The target is a bacterial protein containing a DUF4286 domain, and the binder is an antibody Fv.

Target sequence: MTAYLIVKSDTSNVNKKEFDDWYQTEHLIEAQEAFRSFSTKRGWIKDTKFHVAIYKFKNISDAEKAISSKNLEILIQKFDLKWDYKVKRTRELLDLAQEI

Starting Fv: VH: EVQLLESGGGLVQPGGSLRLSCAASGFTVNDYKMSWVRQAPGKGLEWVSSIYPKSGTTYYADSVKGRFTISRDNSKNTLYLQMNSLRAEDTAVYYCARFLDLTKGVPNNRPVWGQGTTVTVSS VL: QAVLTQPASLSASPGASASLTCTLRSGDSVEYTPIYWYQQKPGSPPQYLLRYLFEEDKQQGSGVPSRFSGSKDASANAGILLISGLQSEDEADYYCMIGQLGLSVFGGGTKLTVL

Co-folded model of the target and the binder:
């Protein structure tokens, strides 16, 4: 069953435009390559400073491999160094139960 | 019209330096991932270096790391490659390239290559 | 060990099909790796052909004929460029390329001869 990795970033303590530009031009594609995901999307929760990136996988096992990977460790280090540890994130796996 | 034009190639001795330039027209260099790719005589393509849009994050092939520096001057809309400590194996045609941008909805989203500039490193 | 391996040469007849392979090294998987393909004719810079991840996520280059297509052979850990209805103008060098955490890597290239 299709699965997703959902990464929510709190950008309250950084420049939102700079974060948006960096995600647009560099980070999203690097993350897609690192997670071995596809059909990757990102956006902003309306009227907030929360950014959400959504990485699609064919199944939950592939999503679980991504969050336990060495590649994620590398991405975390690059992310935190770039933003001086000012952007708090949550990561959640969604195992898709229904699609209509 | 989107175009890239390389210049600065030439003959140089081993250990020497050259700076390559890539003048861009029809688009803003700062908005795209820009790369240098080289091709030695009779050989295949070798990626050399890239600079990312806006942030300016740079990446290098192991073969040139520590010797080559990619940069850009946004006021001149120009990409550069500073090549130091040149070796015979750096002899190649050097291409400036704008690779495909995978961000959906970006206007003018096509790869573009220059015609290349030749660097010869010889005693 | 090369990151990408392509056969050095391939020959095929006009009107036939050619299947050009791009094999990833052991430890790298083709499955979720987008494969980029370029054509280069003598004396010219490379020209982008297409990108293939899988059927629902692929892109044809502008002006590239539909007889050029991408696919993958997972058992061989390889990307494939298929050229059907070969024409003499398809005689060229063909390169695959992938991205790896900010790096770009080309295969060694395949010289396609149309006899």
């Amino acid at each position: 069953m299709t699965a997703y990795l959902i990464v929510k970033s709190d950008t309250s303590n950084v420049n939102k435009k700079e974060f948006d530009d960096w995600y647009q031009t560099e980070h999203l594609i690097e993350a897609q390559e690192a997670f071995r995901s596809f059909s990757t999307k990102r956006g902003w929760i309306k009227d907030t400073k929360f950014h959400v990136a959504i990485y699609k996988f064919k199944n939950i096992s592939d999503a679980e491999k991504a969050i336990s990977s060495k590649n994620l460790e590398i991405l975390i280090q690059k992310f935190d160094l770039k933003w001086d540890y000012k952007v708090k994130r949550t990561r959640e796996l969604l195992d898709l139960a229904q699609e209509i | 019209e989107v175009q890239l034009l390389e210049s600065g190639g030439g003959l140089v001795q081993p250990g020497g330096s050259l700076r390559l330039s890539c003048a861009a027209s029809g688009f803003t260099v700062n908005d795209y991932k820009m790369s240098w790719v080289r091709q030695a005589p009779g050989k295949g393509l070798e990626w050399v270096s890239s600079i990312y849009p806006k942030s300016g994050t740079t990446y290098y092939a192991d073969s040139v790391k520590g010797r080559f520096t990619i940069s850009r001057d946004n006021s001149k809309n120009t990409l550069y490659l500073q090549m130091n400590s040149l070796r015979a194996e750096d002899t190649a045609v050097y291409y400036c390239a704008r690779f495909l941008d995978l961000t959906k909805g970006v206007p003018n989203n096509r790869p573009v290559w220059g015609q290349g500039t030749t660097v010869t490193v010889s005693s | 060990q090369a990151v990408l391996t392509q056969p050095a040469s391939l020959s095929a007849s006009p009107g036939a099909s050619a299947s050009l392979t791009c094999t990833l090294r052991s430890g790298d998987s083709v499955e979720y790796t987008p494969i980029y393909w370029y054509q280069q004719k003598p004396g010219s810079p490379p020209q982008y052909l297409l990108r293939y991840l899988f059927e629902e996520d692929k892109q044809q280059g502008s002006g590239v004929p539909s007889r050029f297509s991408g696919s993958k052979d997972a058992s061989a850990n390889a990307g494939i460029l298929l050229i059907s209805g070969l024409q003499s103008e398809d005689e060229a060098d063909y390169y695959c390329m992938i991205g790896q955490l900010g790096l770009s890597v080309f295969g060694g290239g395949t010289k396609l001869t149309v006899l």

The site runs along an acidic helical stretch bearing Thr25, Glu26, Ile29, Glu30 and Glu33, then through a loop at Arg36 and Ser37 into a strand at Phe38. At the start, the heavy chain covers the end around Glu26 and the light chain the end around Arg36 and Phe38. Antibody residues are always marked heavy or light, unmarked residues are the target's, and numbering is sequential along each chain. All structures and outcomes here are computed predictions, with nothing measured at the bench.

The first mutation evaluated is heavy Y52R, and the resulting Fv is predicted to bind about as tightly as the running best, here the starting design. The CDR-H2 tyrosine rests against Thr25 and Glu26, whereas arginine lies along Glu26 and makes a salt bridge with Glu30. Elsewhere, light Thr33 gains a hydrogen bond to Arg36 and heavy Tyr59 loses one to Lys78. The gains and losses may simply cancel, and tyrosine stays.

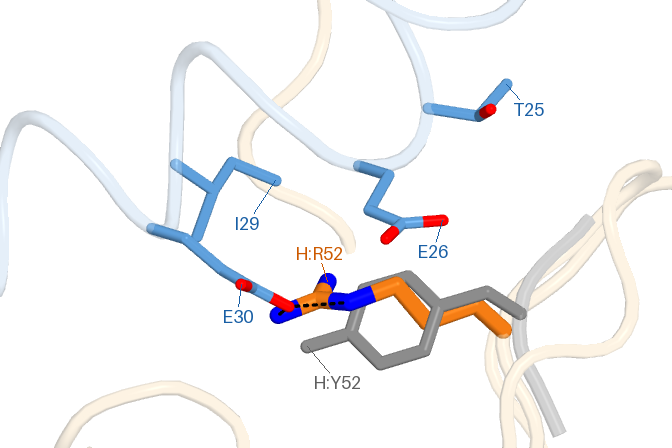
Heavy Y52R beside Thr25, Glu26, Ile29 and Glu30, with the old side chain gray, the new one orange and target residues blue. The close-ups each come from a single predicted structure, whose polar contacts are dashed; the discussion ignores those that don't recur across predictions.

In the light G102R variant, predicted recognition of the target is far poorer than in the running best. This CDR-L3 glycine only grazes Glu30 and Glu33, and with arginine the complex cannot be modelled with confidence. A positive charge looks attractive beside two glutamates, but there may be no room for so long a side chain. Glycine is retained.

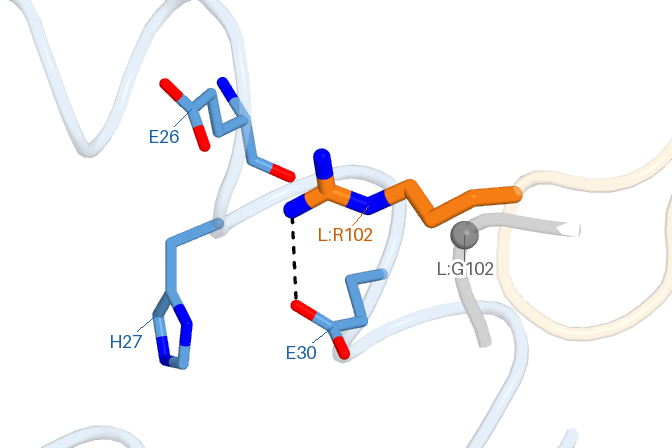
Light G102R with target Glu26, His27 and Glu30.

Light L53R gives what is likely a better binder than the running best, as modelled. The CDR-L2 leucine hardly reaches Phe38, while arginine lies against Gln32 and hydrogen-bonds to the backbone of Ser37 and Phe38. Its length and its hydrogen-bond donors probably let it use backbone carbonyls that leucine cannot satisfy. This design becomes the running best.

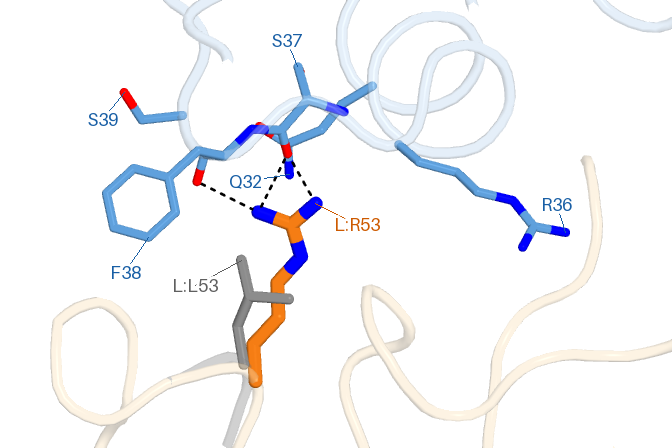
Light L53R with target Gln32 and the stretch from Arg36 to Ser39.

With light S29Q and light R53E together, predicted affinity seems lower than that of the running best. In CDR-L1, glutamine stays as peripheral as serine, brushing Arg36 and Lys65. The glutamate gives up arginine's backbone hydrogen bonds and its contact with Gln32, and gains elsewhere, including a salt bridge from light Asp28 to Arg36, do not compensate. A carboxylate cannot donate to carbonyls, so light R53E is the likelier cause, though it is not tested alone. Neither mutation is kept.

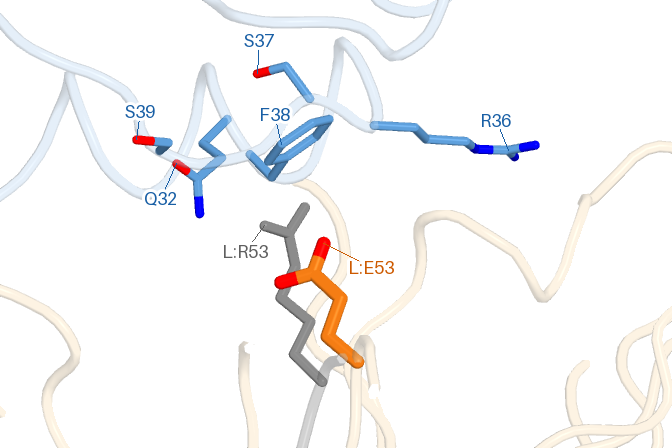
Light R53E beside target Gln32, Ser37 and Phe38.

Should light D57W be made, recognition of the target is expected to deteriorate sharply. The CDR-L2 aspartate makes only glancing contact with Phe38, and the tryptophan variant has no reliable placement on the target. The contacts therefore do not explain the loss, although a bulky ring could disturb the loop carrying light Arg53. Aspartate stays.

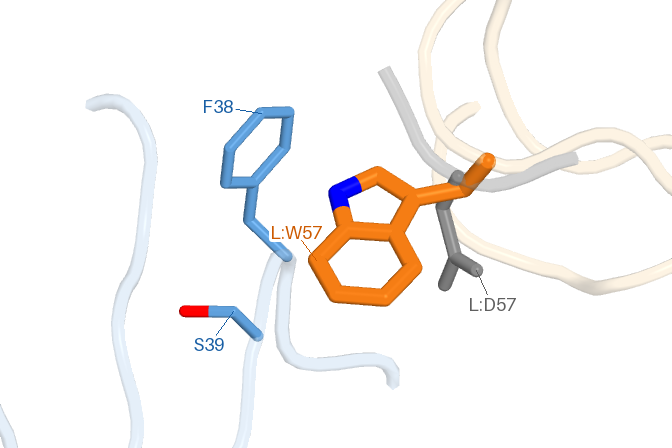
Light D57W near target Phe38 and Ser39.

Next evaluated is light S29D with light L101Y, and the result is a looser predicted binder than the running best. Aspartate, like serine, only skims Arg36 despite its complementary charge. In CDR-L3, tyrosine keeps leucine's backbone hydrogen bond to Glu33 and adds packing against Ala34. Nothing in these contacts accounts for the decline or assigns it to one mutation, and both are dropped.

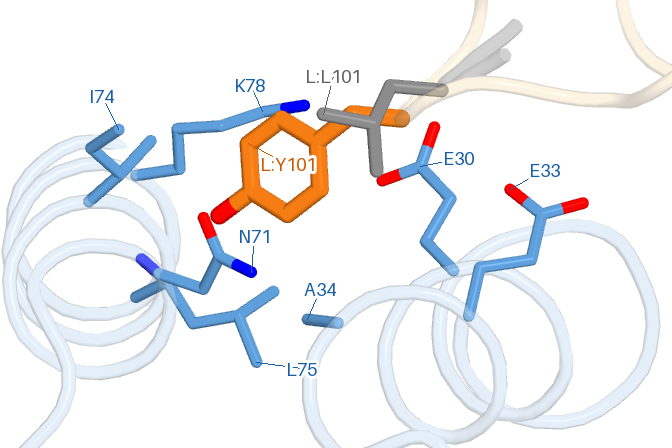
Light L101Y among target Glu33, Ala34, Asn71, Ile74 and Leu75.

In the variant carrying heavy K54Q and heavy T103L, computed recognition is poorer than in the running best. The CDR-H2 lysine lies against Asp21 and Thr25, and the CDR-H3 threonine just reaches Gln24. The mutant's pose is too uncertain to read new contacts from. Removing a positive charge near Asp21 might hurt, as might placing leucine at a polar edge, and the pair is set aside.

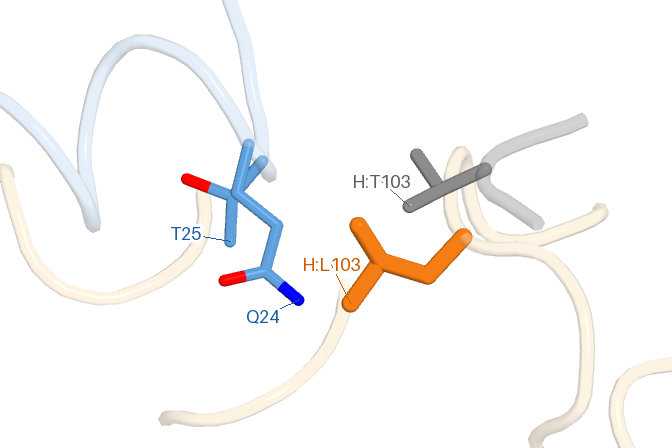
Heavy T103L next to target Gln24 and Thr25.

Light Y32N plus light F54N gives a binder predicted to be roughly on par with the running best. The CDR-L1 tyrosine leans on Arg36 and hydrogen-bonds to Asp62; asparagine instead bonds to the Arg36 backbone and nestles against Arg36, Ser37 and Phe38. In CDR-L2, the other asparagine loses most of phenylalanine's contact with Phe38. A closer fit in one loop may offset lost aromatic packing in the other. The running best is unchanged.

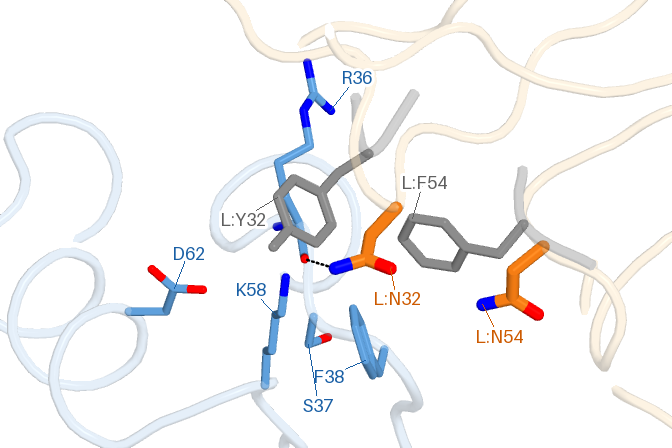
Light Y32N and light F54N with target Arg36, Ser37, Phe38, Lys58 and Asp62.

The heavy T57E variant's modelled affinity appears far lower than that of the running best. This CDR-H2 threonine sits against Glu26 and hydrogen-bonds to it, and with glutamate no dependable pose emerges. Replacing a hydroxyl donor with a longer, negative side chain plausibly turns a hydrogen bond into repulsion. Threonine is kept.

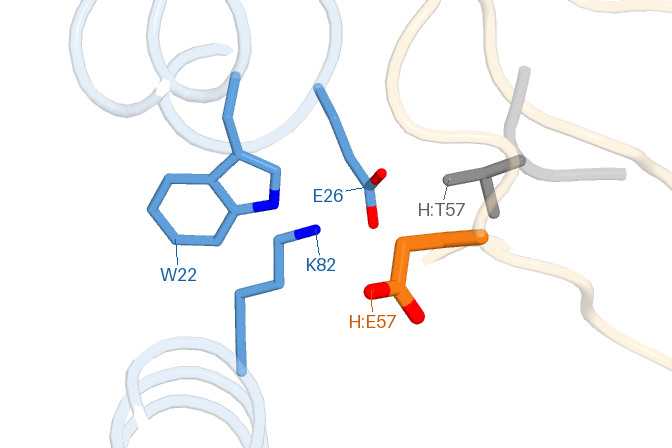
Heavy T57E with target Trp22, Glu26 and Lys82.

Should light Y32P be made, recognition is predicted to improve greatly. Proline gives up tyrosine's hydrogen bond to Asp62 but fits against both Arg36 and Phe38. Around it, light Asp28 forms a salt bridge with Arg36, light Glu31 settles onto Phe38, and the backbone of light Gly99 hydrogen-bonds to Arg36. The compact, rigid ring probably helps CDR-L1 sit where its neighbours can engage. The mutation joins light L53R in the running best.

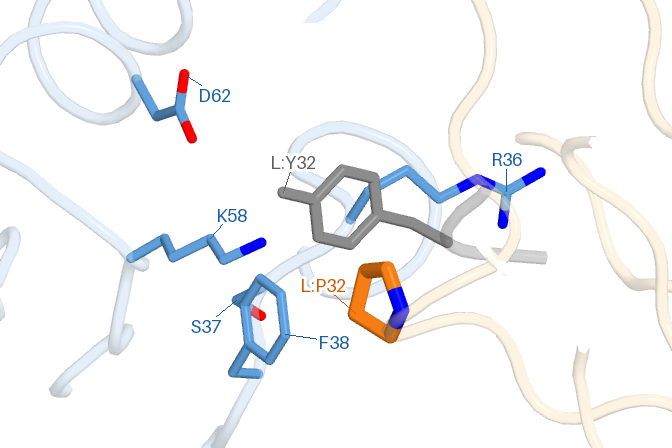
Light Y32P beside target Arg36, Ser37, Phe38, Lys58 and Asp62.

When light I98M is evaluated, the resulting Fv is computed to bind about as tightly as the running best. Isoleucine and methionine both make only marginal contact with Arg36 from this CDR-L3 position, so the target presumably sees little difference. Heavy Tyr59 picks up contact with Lys78 without evident benefit, and isoleucine remains.

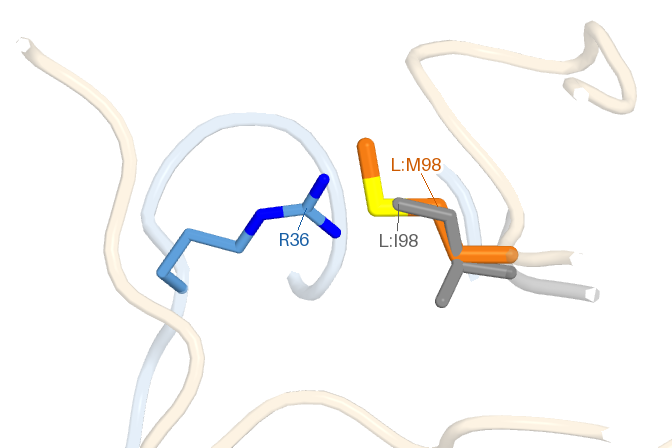
Light I98M near target Arg36.

In the design combining heavy Y52N and light P32G, predicted recognition about equals that of the running best. Asparagine replaces tyrosine's packing against Glu26 with a hydrogen bond. Glycine loses proline's contacts with Arg36 and Phe38, but its backbone bonds to Gln32, and light Arg53 now rests on Phe38. Each mutation may be neutral, or one may mask the other's cost. Neither is adopted here.

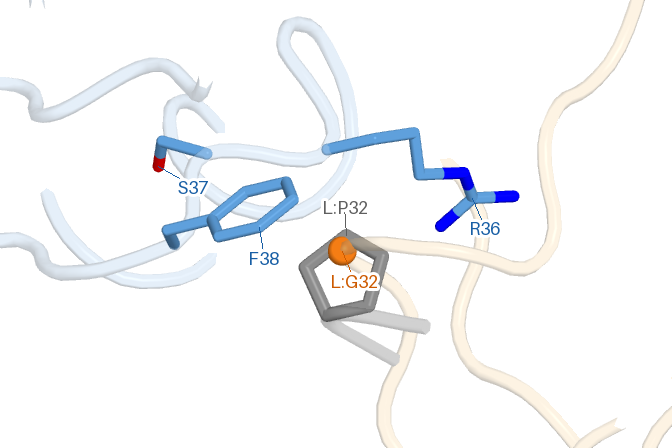
Light P32G with target Arg36, Ser37 and Phe38.

Light P32L makes what is likely a much poorer binder than the running best, by prediction. Leucine still touches Arg36 and Phe38, but the salt bridges from light Asp28 to Arg36 and from light Glu31 to Lys58 disappear, along with the contact between light Glu31 and Phe38. The larger side chain seems to keep its own contacts at its neighbours' expense. Proline stays.

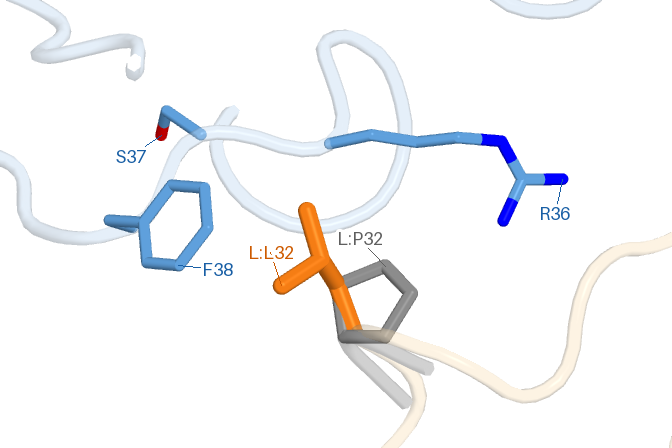
Light P32L by target Arg36, Ser37 and Phe38, with the old binder laid onto the new pose.

For heavy Y52N paired with light G99N, predicted affinity seems higher than that of the running best. Where tyrosine leans on Glu26, heavy Asn52 hydrogen-bonds to both Glu26 and Glu30, a natural role for an amide among carboxylates. In CDR-L3, light Asn99 keeps the backbone bond to Arg36 and adds contact with Glu33. Light Gln100 gains hydrogen bonds to the Glu33 and Ala34 backbone, while heavy Pro53 loses its packing against Thr25. The richer polar network may explain the gain, but neither mutation is tested alone. Both enter the running best.

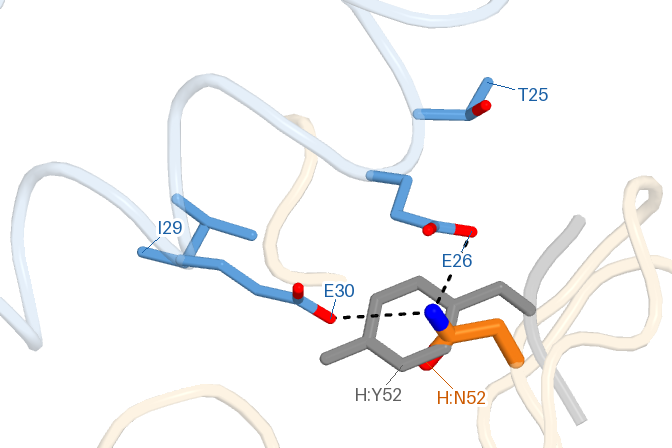
Heavy Y52N with target Thr25, Glu26, Ile29 and Glu30.

Should light I98T and light L101Y be made together, modelled recognition deteriorates severely. Threonine, like isoleucine, scarcely meets Arg36. Light Leu101 now lies against Ala34, Asn71, Ile74 and Leu75, and tyrosine keeps all but Leu75. Light Gln100 also loses its bonds to the target backbone, and light Thr33 its bond to Arg36. Both designs containing this tyrosine fare worse, suggesting that the ring fits poorly, though each carries a second mutation. The pair is rejected.

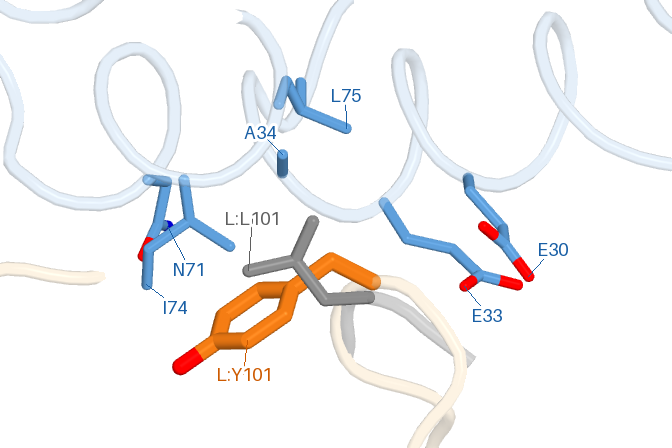
Light L101Y with target Glu30, Glu33, Ala34, Asn71, Ile74 and Leu75.

With light P32W under evaluation, the result is a far looser predicted binder than the running best. Tryptophan adds Ser37 to proline's contacts with Arg36 and Phe38, and heavy Asn52 gains packing against Glu26. However, light Glu31 comes off Phe38, and light Thr33 loses both its packing and its hydrogen bond with Arg36. As with leucine, bulk here appears to displace the rest of CDR-L1, and proline is retained.

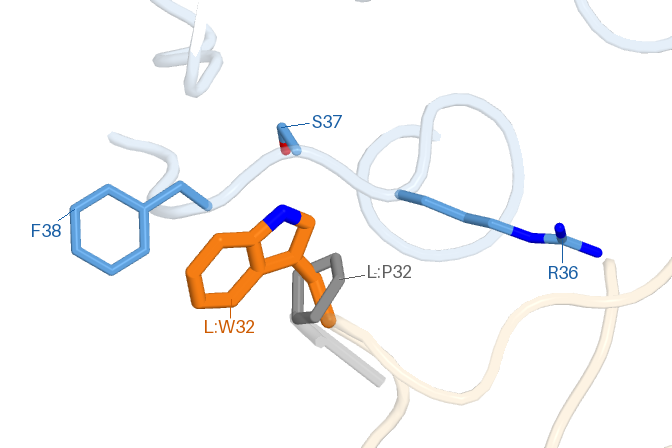
Light P32W beside target Arg36, Ser37 and Phe38.

The best design overall carries heavy Y52N with light Y32P, L53R and G99N. It is predicted to bind far better than the start, and its interface is modelled with confidence.

Final Fv: VH: EVQLLESGGGLVQPGGSLRLSCAASGFTVNDYKMSWVRQAPGKGLEWVSSINPKSGTTYYADSVKGRFTISRDNSKNTLYLQMNSLRAEDTAVYYCARFLDLTKGVPNNRPVWGQGTTVTVSS VL: QAVLTQPASLSASPGASASLTCTLRSGDSVEPTPIYWYQQKPGSPPQYLLRYRFEEDKQQGSGVPSRFSGSKDASANAGILLISGLQSEDEADYYCMINQLGLSVFGGGTKLTVL

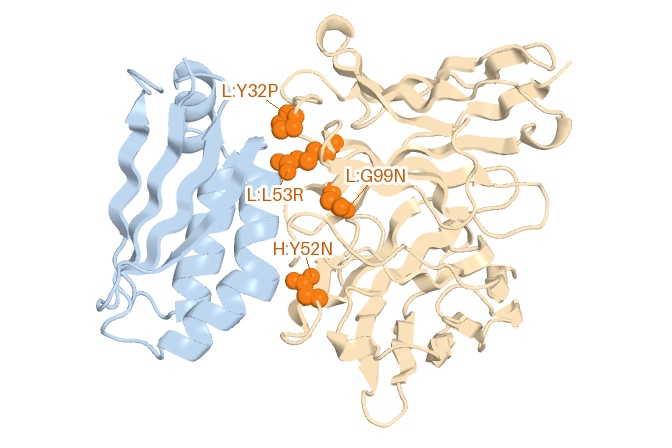
The whole final complex, with the target pale blue, the binder pale orange and side chains that differ from the start as orange spheres.

On the acidic helix, the predictions favor neutral hydrogen-bond donors: heavy Asn52, Ser55 and Thr57 around Glu26, and heavy Asn52 and Tyr59 at Glu30. Heavy Leu102 and Thr103 cover Ile29 and Thr25. Further along, the amides of light Asn99 and Gln100 engage the region of Glu33 and Ala34, and aliphatic light Leu101 suits the largely hydrophobic patch at Ala34, Ile74 and Leu75.

Around Arg36 and Phe38, the clearest predicted gains come from a long donor, light Arg53, reaching the target backbone, and from compact light Pro32. The proline appears to leave light Asp28 and Thr33 free to hold Arg36, while light Glu31 pairs with Lys58 and joins light Phe54 against Phe38.

The predictions argue against bulky side chains at light positions 32, 57 and 102, and against glutamate at heavy position 57. Less directly, they disfavor glutamate at light position 53 and tyrosine at light position 101. On this surface, they favor side chains that make their own contacts while leaving their neighbours' hydrogen bonds and salt bridges intact.